User: A tyrosine on a strand, beside two alanines and a proline-rich tail, marks this site on a betaproteobacterial dihydroneopterin aldolase.

Target: MTSPLLIDPLLTHYRRIFLRGLCRTVRIGIHDFERAAAQRILFDIDMYVPLSDNTPQHDQIDEVVDYDFVRREVTRIIERGHIGLQETLCDAVLDALLAHPQVSAARVSTRKPDVYDDCEAVGVEAFKAKPMPPFLPTTPAP

Starting binder: SELERELARVMRSMDVAVDRAEALYFEVWVLEFGGRDSSETERELEEAKEAARQRYREAARLAEELAQ

Computed backbone of the complex, before any changes:
């Protein structure tokens, strides 16, 4: 028998929705100079949504996960007050994205571009996926 | 009865296949986020899901037979 397909099917089941370089001024950090003034944070974000839940039939925004959801959640989180650690910020954003019912998995990267002279940025990154959704009927009656 | 024992065995086999599918599903995301090829793991995932579906259908037939 000849080999059927060479194409990876993961991308055929999910749509990746992403933001790159989303820039916000954030009160963040443990150092005195960071507590005294806000600094730029750059976010790279990936969300994966099942195509079954994110394939528009009528070209309407309510048929898909809206990029502005991500921007609103980032704003909500940074407006809660001063954040000590980048890990805290990264995890909070990641958890907020996964709270969306249609988001199956996400990756969040944050970075501080203005902290050190000798590197472009210092940052953290995390990813998380929800458990696999049910794929069997809820009964038979055993 | 013999049918009850067979149903229990099929249900355990289904649970094993479901557990394997869940582990493979998580592994697909680990590979994806690591920038690595997940195609073989995805193939294994679909096989595990189909195995679980086969056990489910067999359990349903046995449960229906027991209800008679």
């Amino acid at each position: 028998m000849t080999s059927p397909l060479l194409i990876d099917p993961l991308l055929t089941h999910y749509r990746r929705i992403f933001l790159r370089g989303l820039c916000r001024t954030v009160r963040i950090g443990i150092h005195d100079f960071e507590r005294a003034a806000a600094q730029r944070i750059l976010f790279d974000i990936d969300m994966y949504v099942p195509l079954s839940d994110n394939t528009p039939q009528h070209d309407q925004i309510d048929e898909v996960v809206d990029y502005d959801f991500v921007r609103r959640e980032v704003t909500r989180i940074i407006e809660r007050g001063h954040i000590g650690l980048q890990e805290t910020l990264c995890d909070a954003v990641l958890d907020a994205l996964l709270a969306h019912p249609q988001v199956s998995a996400a990756r969040v990267s944050t970075r501080k571009p203005d902290v050190y002279d000798d590197c472009e940025a210092v940052g953290v990154e995390a990813f998380k996926a929800k458990p696999m959704p049910p794929f069997l009927p809820t009964t038979p009656a055993p | 009865s013999e049918l009850e024992r067979e149903l229990a065995r099929v249900m355990r086999s289904m649970d094993v296949a479901v557990d394997r599918a869940e582990a493979l599903y998580f592994e697909v995301w680990v590979l994806e986020f690591g920038g690595r090829d997940s195609s073989e793991t995805e193939r294994e995932l679909e096989e595990a899901k189909e195995a679980a579906r086969q056990r489910y259908r067999e359990a349903a037939r046995l449960a229906e037979e027991l209800a008679q």

How do they meet?

Reply: The minibinder's first helix covers the target's strands, and both helices touch its tail and N-terminal loop. All structures and binding changes here are computed, with no measurement to confirm them.

User: The first candidate puts phenylalanine in place of binder Ala21, which grazes target Met132, and glutamate in place of Asp37, a loop residue without steady contact. Does it bind less well?

Reply: Yes, it is predicted to bind far less well, with no reliable pose. The ring may crowd the tail, though neither edit is isolated.

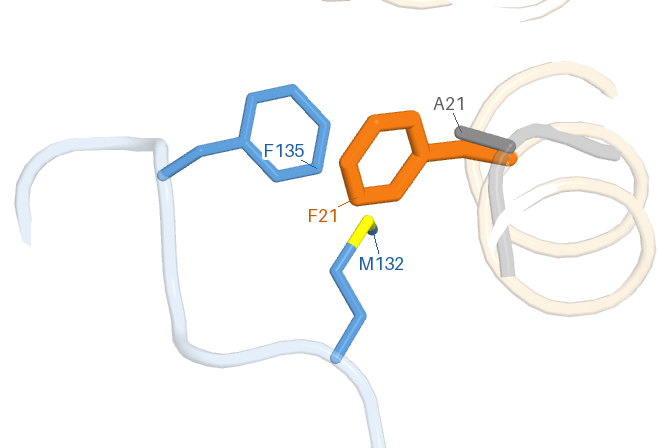
Phenylalanine (orange) in place of Ala21 (gray), overlaid on the starting pose near target Met132 and Phe135 (blue). Dashes in these pictures mark polar contacts in a single prediction; only those that persist from model to model count as bonds in the text.

User: Take arginine in place of Tyr25, which touches target Pro131 through Pro133, and histidine in place of Trp29, which touches target Tyr14, Tyr48, Ala105 and Ala129. Favourable or unfavourable?

Reply: Strongly unfavourable, as modelled. No convincing complex forms, perhaps because polar replacements suit this hydrophobic patch poorly.

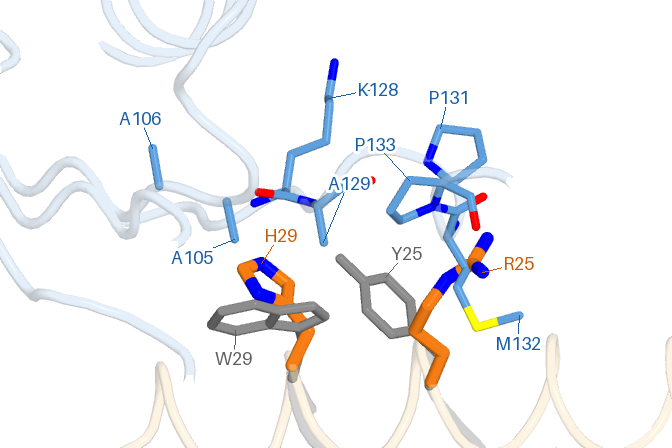
Arginine and histidine in place of Tyr25 and Trp29, overlaid near target Met132 and Ala105.

User: What's the outcome of tyrosine in place of Met14, which contacts target Leu136, with isoleucine in place of Tyr25?

Reply: A large predicted reduction, leaving the pose uncertain. Isoleucine may lack the flat face that suits proline, but either edit could be responsible.

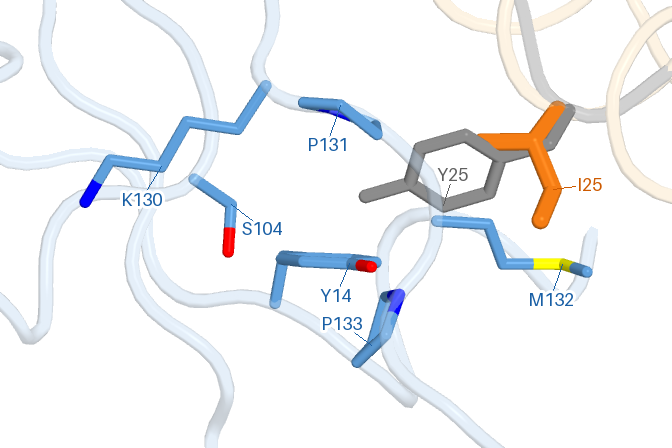
Isoleucine in place of Tyr25, overlaid near target Pro131 and Pro133.

User: Consider isoleucine in place of Trp29, glutamine in place of Glu32, which hydrogen-bonds to target Tyr48, and leucine in place of Lys49, which lies against target Phe135. Stickier?

Reply: No, far less sticky by prediction, with no dependable placement. Disturbing three contacts together obscures the cause.

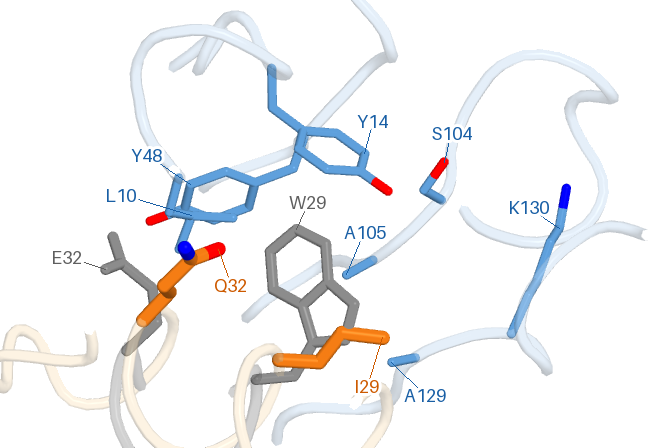
Isoleucine and glutamine in place of Trp29 and Glu32, overlaid near target Tyr14 and Tyr48.

User: How would you describe the impact of tyrosine in place of Val18, which brushes target Phe135 and Leu136, with valine in place of Trp29?

Reply: Negative, the prediction suggests. The binder shifts, and its Tyr18 meets target Met132, Phe135 and Leu136, but Val29 keeps only target Ala129. Valine seems too small to span tryptophan's patch.

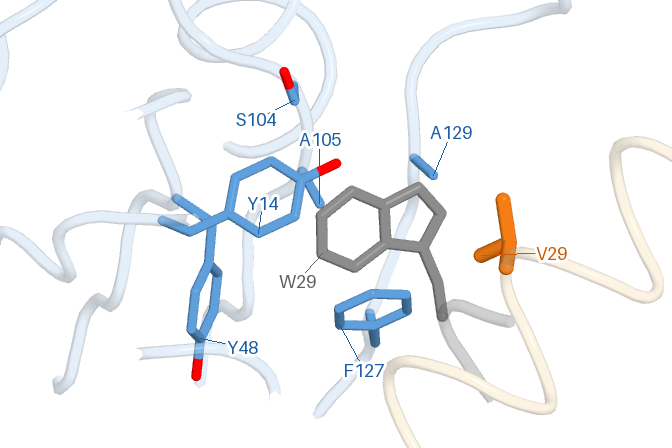
Valine in place of Trp29, near target Tyr48 and Ala129.

User: With leucine in place of Tyr25 and arginine in place of Trp29, does it bind less well?

Reply: Yes, predicted binding falls sharply, and no clear pose emerges. Losing both rings probably removes broad packing that these side chains cannot supply.

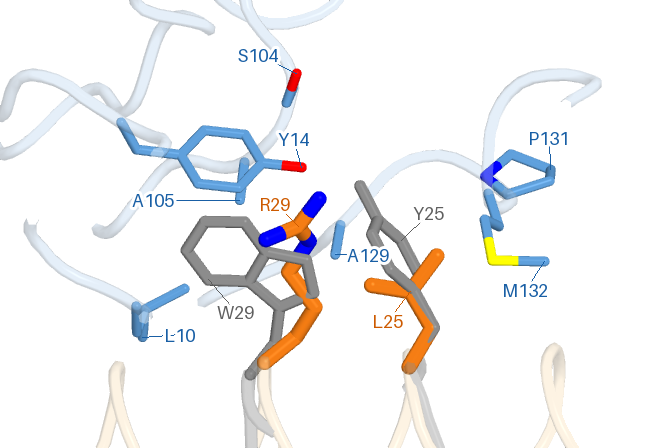
Leucine and arginine in place of Tyr25 and Trp29, overlaid near target Met132 and Ala105.

User: Next come valine in place of Ala21, lysine in place of Phe33 and leucine in place of Tyr56. Phe33 covers target Tyr48, Ala105, Ala106, Arg107 and Phe127; Tyr56 covers target Leu136, Pro137, Thr139 and Pro140. Favourable or unfavourable?

Reply: Very unfavourable in the prediction, without a credible complex. Lysine's charge near target Arg107 is one plausible cause.

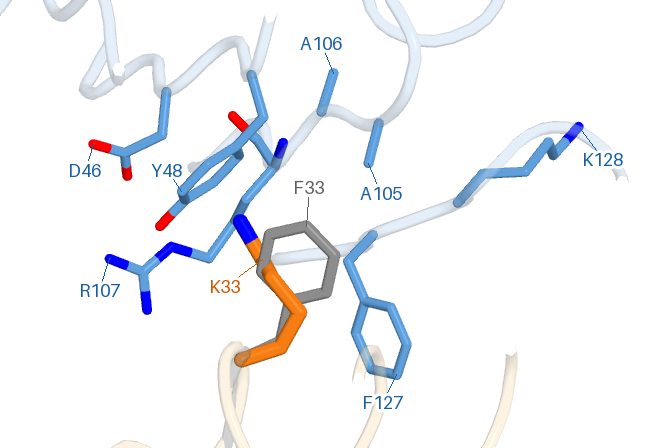
Lysine in place of Phe33, overlaid near target Arg107 and Phe127.

User: On the second helix, what comes of tyrosine in place of Glu46, which has no steady partner, and alanine in place of Tyr56?

Reply: A predicted improvement, making this the incumbent, the design that edits now build on. Tyr46 rests against target Ile7 and Asp8, while Ala56 merely grazes target Leu136. Binder Phe26 gains target Ala129, and binder Leu45 gains target Leu10. The added packing may outweigh the loss along the tail.

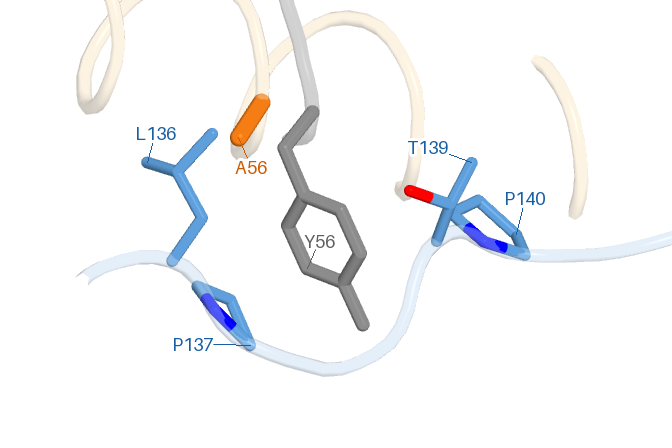
Alanine in place of Tyr56, near target Leu136 and Pro140.

User: Try glutamine in place of Glu32, now touching target Leu11 and Tyr48, with glycine in place of Ala60, which lacks steady contact. Stickier?

Reply: No, it is modelled as much less sticky. Gln32 keeps target Leu11 but loses Tyr48, hydrogen bond included. Carboxylate is probably the better acceptor, and glycine may also loosen the helix.

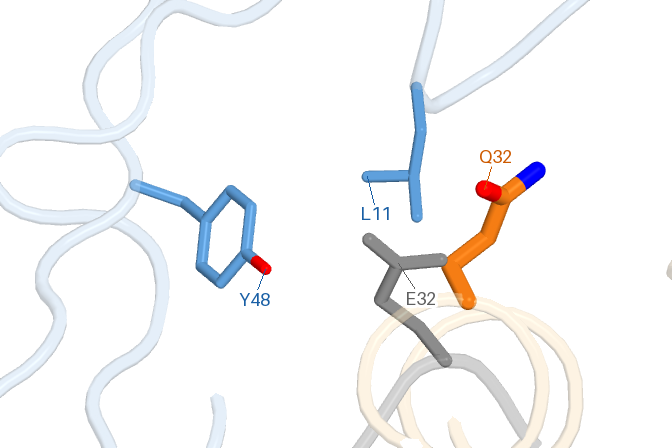
Glutamine in place of Glu32, near target Leu11 and Tyr48.

User: What impact has asparagine in place of Val18, now against target Phe135, with tryptophan in place of Glu22, against target Met132?

Reply: Strongly negative, by prediction, with the pose unresolved. Asparagine is a poor helix former, and tryptophan may crowd the tail.

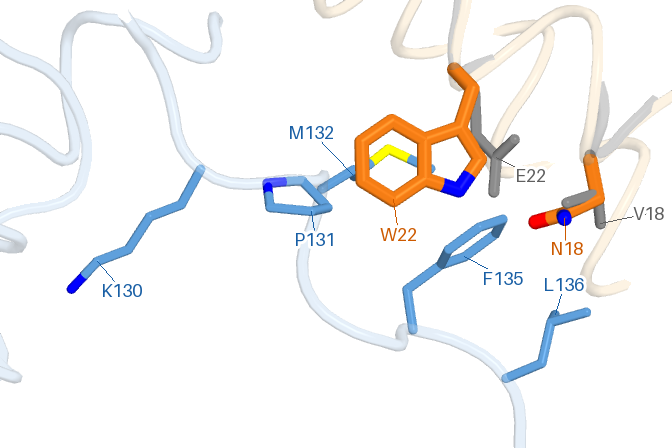
Asparagine and tryptophan in place of Val18 and Glu22, overlaid near target Phe135 and Met132.

User: Binder Glu42 hydrogen-bonds to the backbone of target Leu10 and Leu11. Does a candidate with arginine in place of Glu42 and glutamate in place of Tyr46 bind less well than the incumbent?

Reply: Yes, far less well as computed, with no trustworthy pose. Arginine's side chain cannot accept hydrogen bonds and the tyrosine ring is gone, so both edits may release the N-terminal loop.

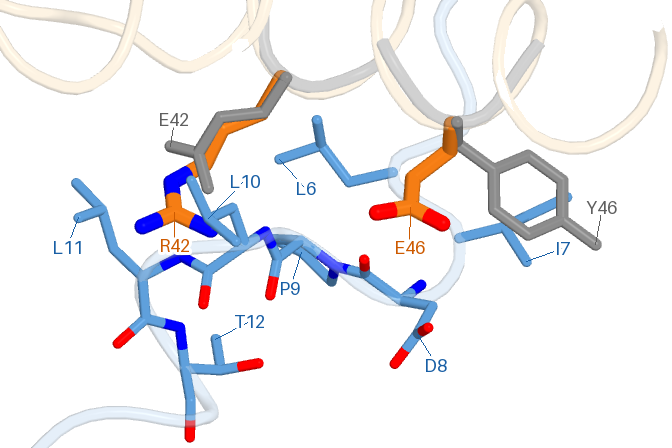
Arginine and glutamate in place of Glu42 and Tyr46, overlaid near target Leu10 and Ile7.

User: Take alanine in place of Arg43, which skims target Pro4 through Leu6, isoleucine in place of Leu45, against target Leu10, and tryptophan in place of Ala56. Favourable or unfavourable?

Reply: Favourable by prediction, and all three edits enter the incumbent. Trp56 lies against target Leu136, Pro137 and Pro140, hydrogen-bonding to the backbone of Pro137 and Thr138. Binder Ala43 and Ile45 make only glancing contact, while Tyr25 gains a hydrogen bond to target Tyr14. The indole may secure the tail, though its contribution isn't isolated.

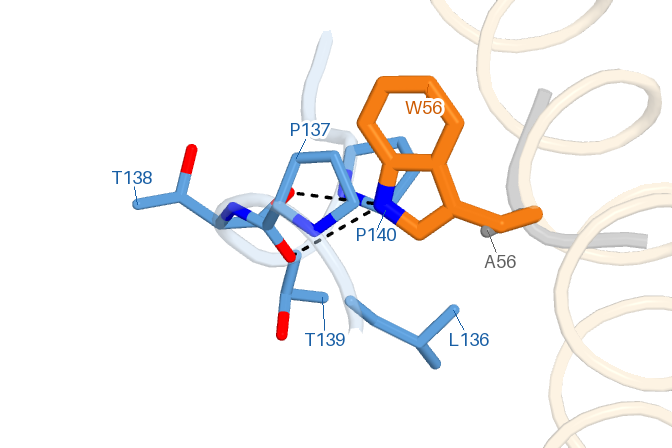
Tryptophan in place of Ala56, near target Pro137, Thr138 and Pro140.

User: What's the outcome of phenylalanine in place of Glu22, beside target Met132, and alanine in place of Phe26, currently without a steady partner?

Reply: A steep predicted reduction, with no settled pose. The contacts don't explain a loss this large.

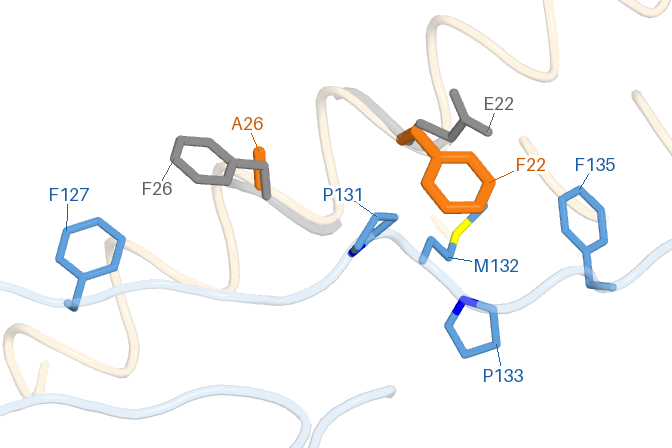
Phenylalanine and alanine in place of Glu22 and Phe26, overlaid near target Met132 and Phe127.

User: Is it stickier with methionine in place of Trp29, phenylalanine in place of Val30, which touches target Phe127, and glutamate in place of Tyr46?

Reply: No, it is expected to be far less sticky, and its placement is uncertain. Two contacting rings disappear, and the new one may not fit.

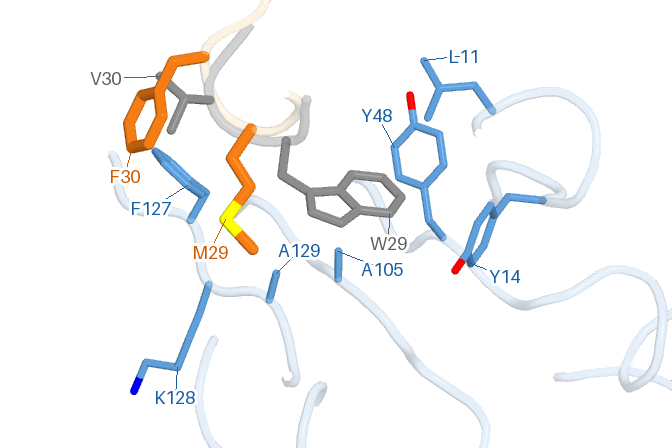
Methionine and phenylalanine in place of Trp29 and Val30, overlaid near target Tyr48 and Phe127.

User: How would you describe arginine in place of Glu22 with aspartate in place of Glu42, which holds target Pro9 through Leu11?

Reply: Very negative, most likely, with no reliable complex predicted. Aspartate keeps the charge but may fall short of the backbone; arginine could also contribute.

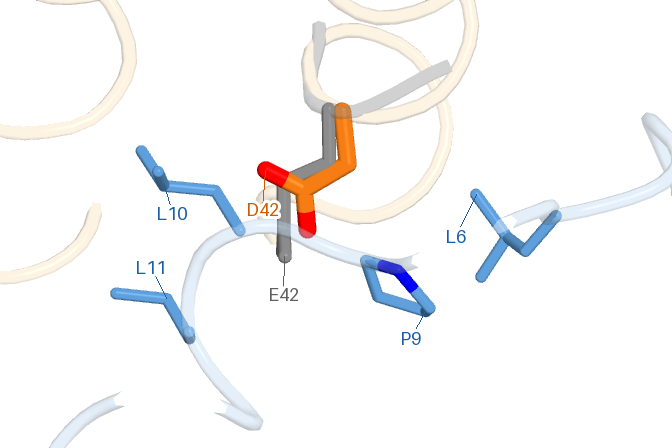
Aspartate in place of Glu42, overlaid near target Leu10 and Leu11.

User: With isoleucine in place of Ala21, now against target Met132, and leucine in place of Ala43, grazing target Leu6, does it bind less well?

Reply: Yes, much less well by prediction, without a clear pose. Every larger residue tried at binder position 21 accompanies a loss, suggesting limited room, although none comes alone.

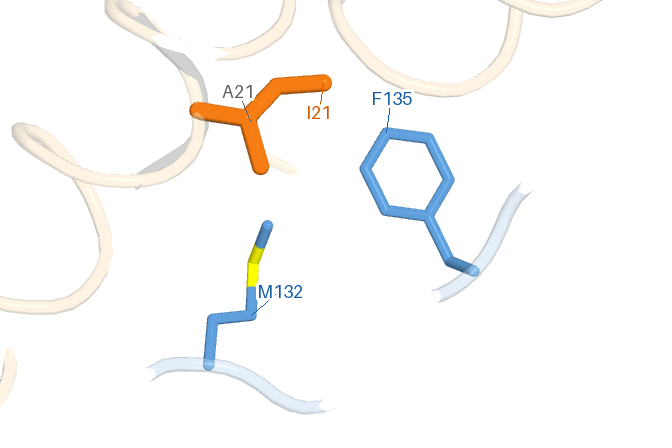
Isoleucine in place of Ala21, overlaid near target Met132 and Phe135.

User: Consider leucine in place of Met14, lysine in place of Glu22 and aspartate in place of Val30. The originals touch target Leu136, Met132 and Phe127, respectively. Favourable or unfavourable?

Reply: Strongly unfavourable as modelled, with no convincing arrangement. Charge against target Phe127 may be costly, as may reversing binder Glu22's charge.

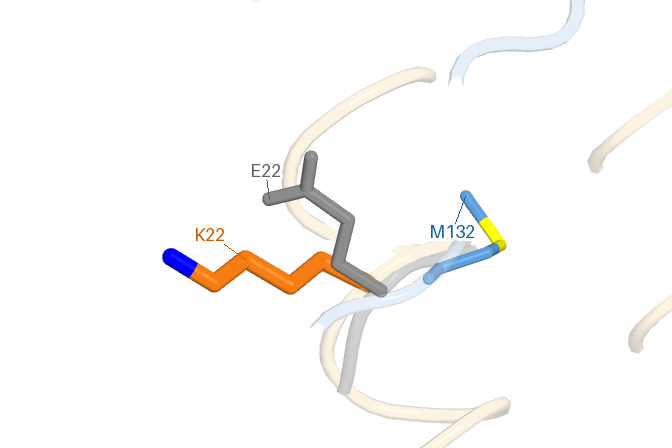
Lysine in place of Glu22, overlaid near target Met132.

User: Which design is best overall, and what does this target want?

Reply: The incumbent carrying Ala43, Ile45, Tyr46 and Trp56 is predicted to bind far better than the start, with a confidently modelled interface.

Its sequence: SELERELARVMRSMDVAVDRAEALYFEVWVLEFGGRDSSETEAEIYEAKEAARQRWREAARLAEELAQ

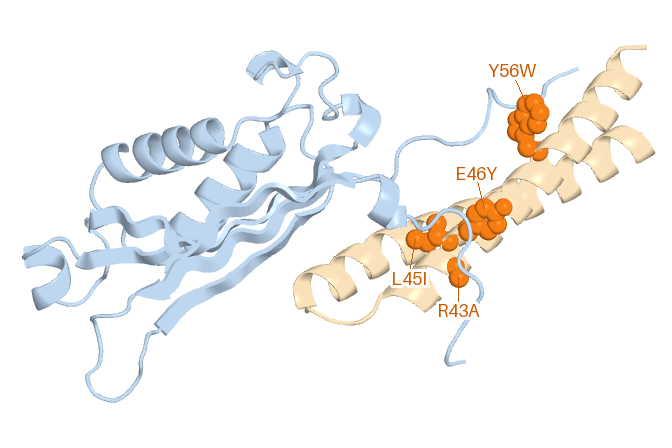
The final complex, with the target pale blue, the binder pale orange and side chains differing from the start as orange spheres.

The predictions favour aromatic binder residues Tyr25, Trp29 and Phe33 over the target's strands and adjoining tail, Tyr46 against its N-terminal loop, and Trp56 along its prolines. They also favour glutamates as hydrogen-bond acceptors: Glu32 for target Tyr48, and Glu42 for the backbone of target Leu10 and Leu11.

They argue against trading the first helix's three contacting rings for smaller or charged side chains, enlarging binder Ala21, replacing Glu22, or adding bulk or charge at Val30. Because every candidate combines edits, each positional preference remains an inference.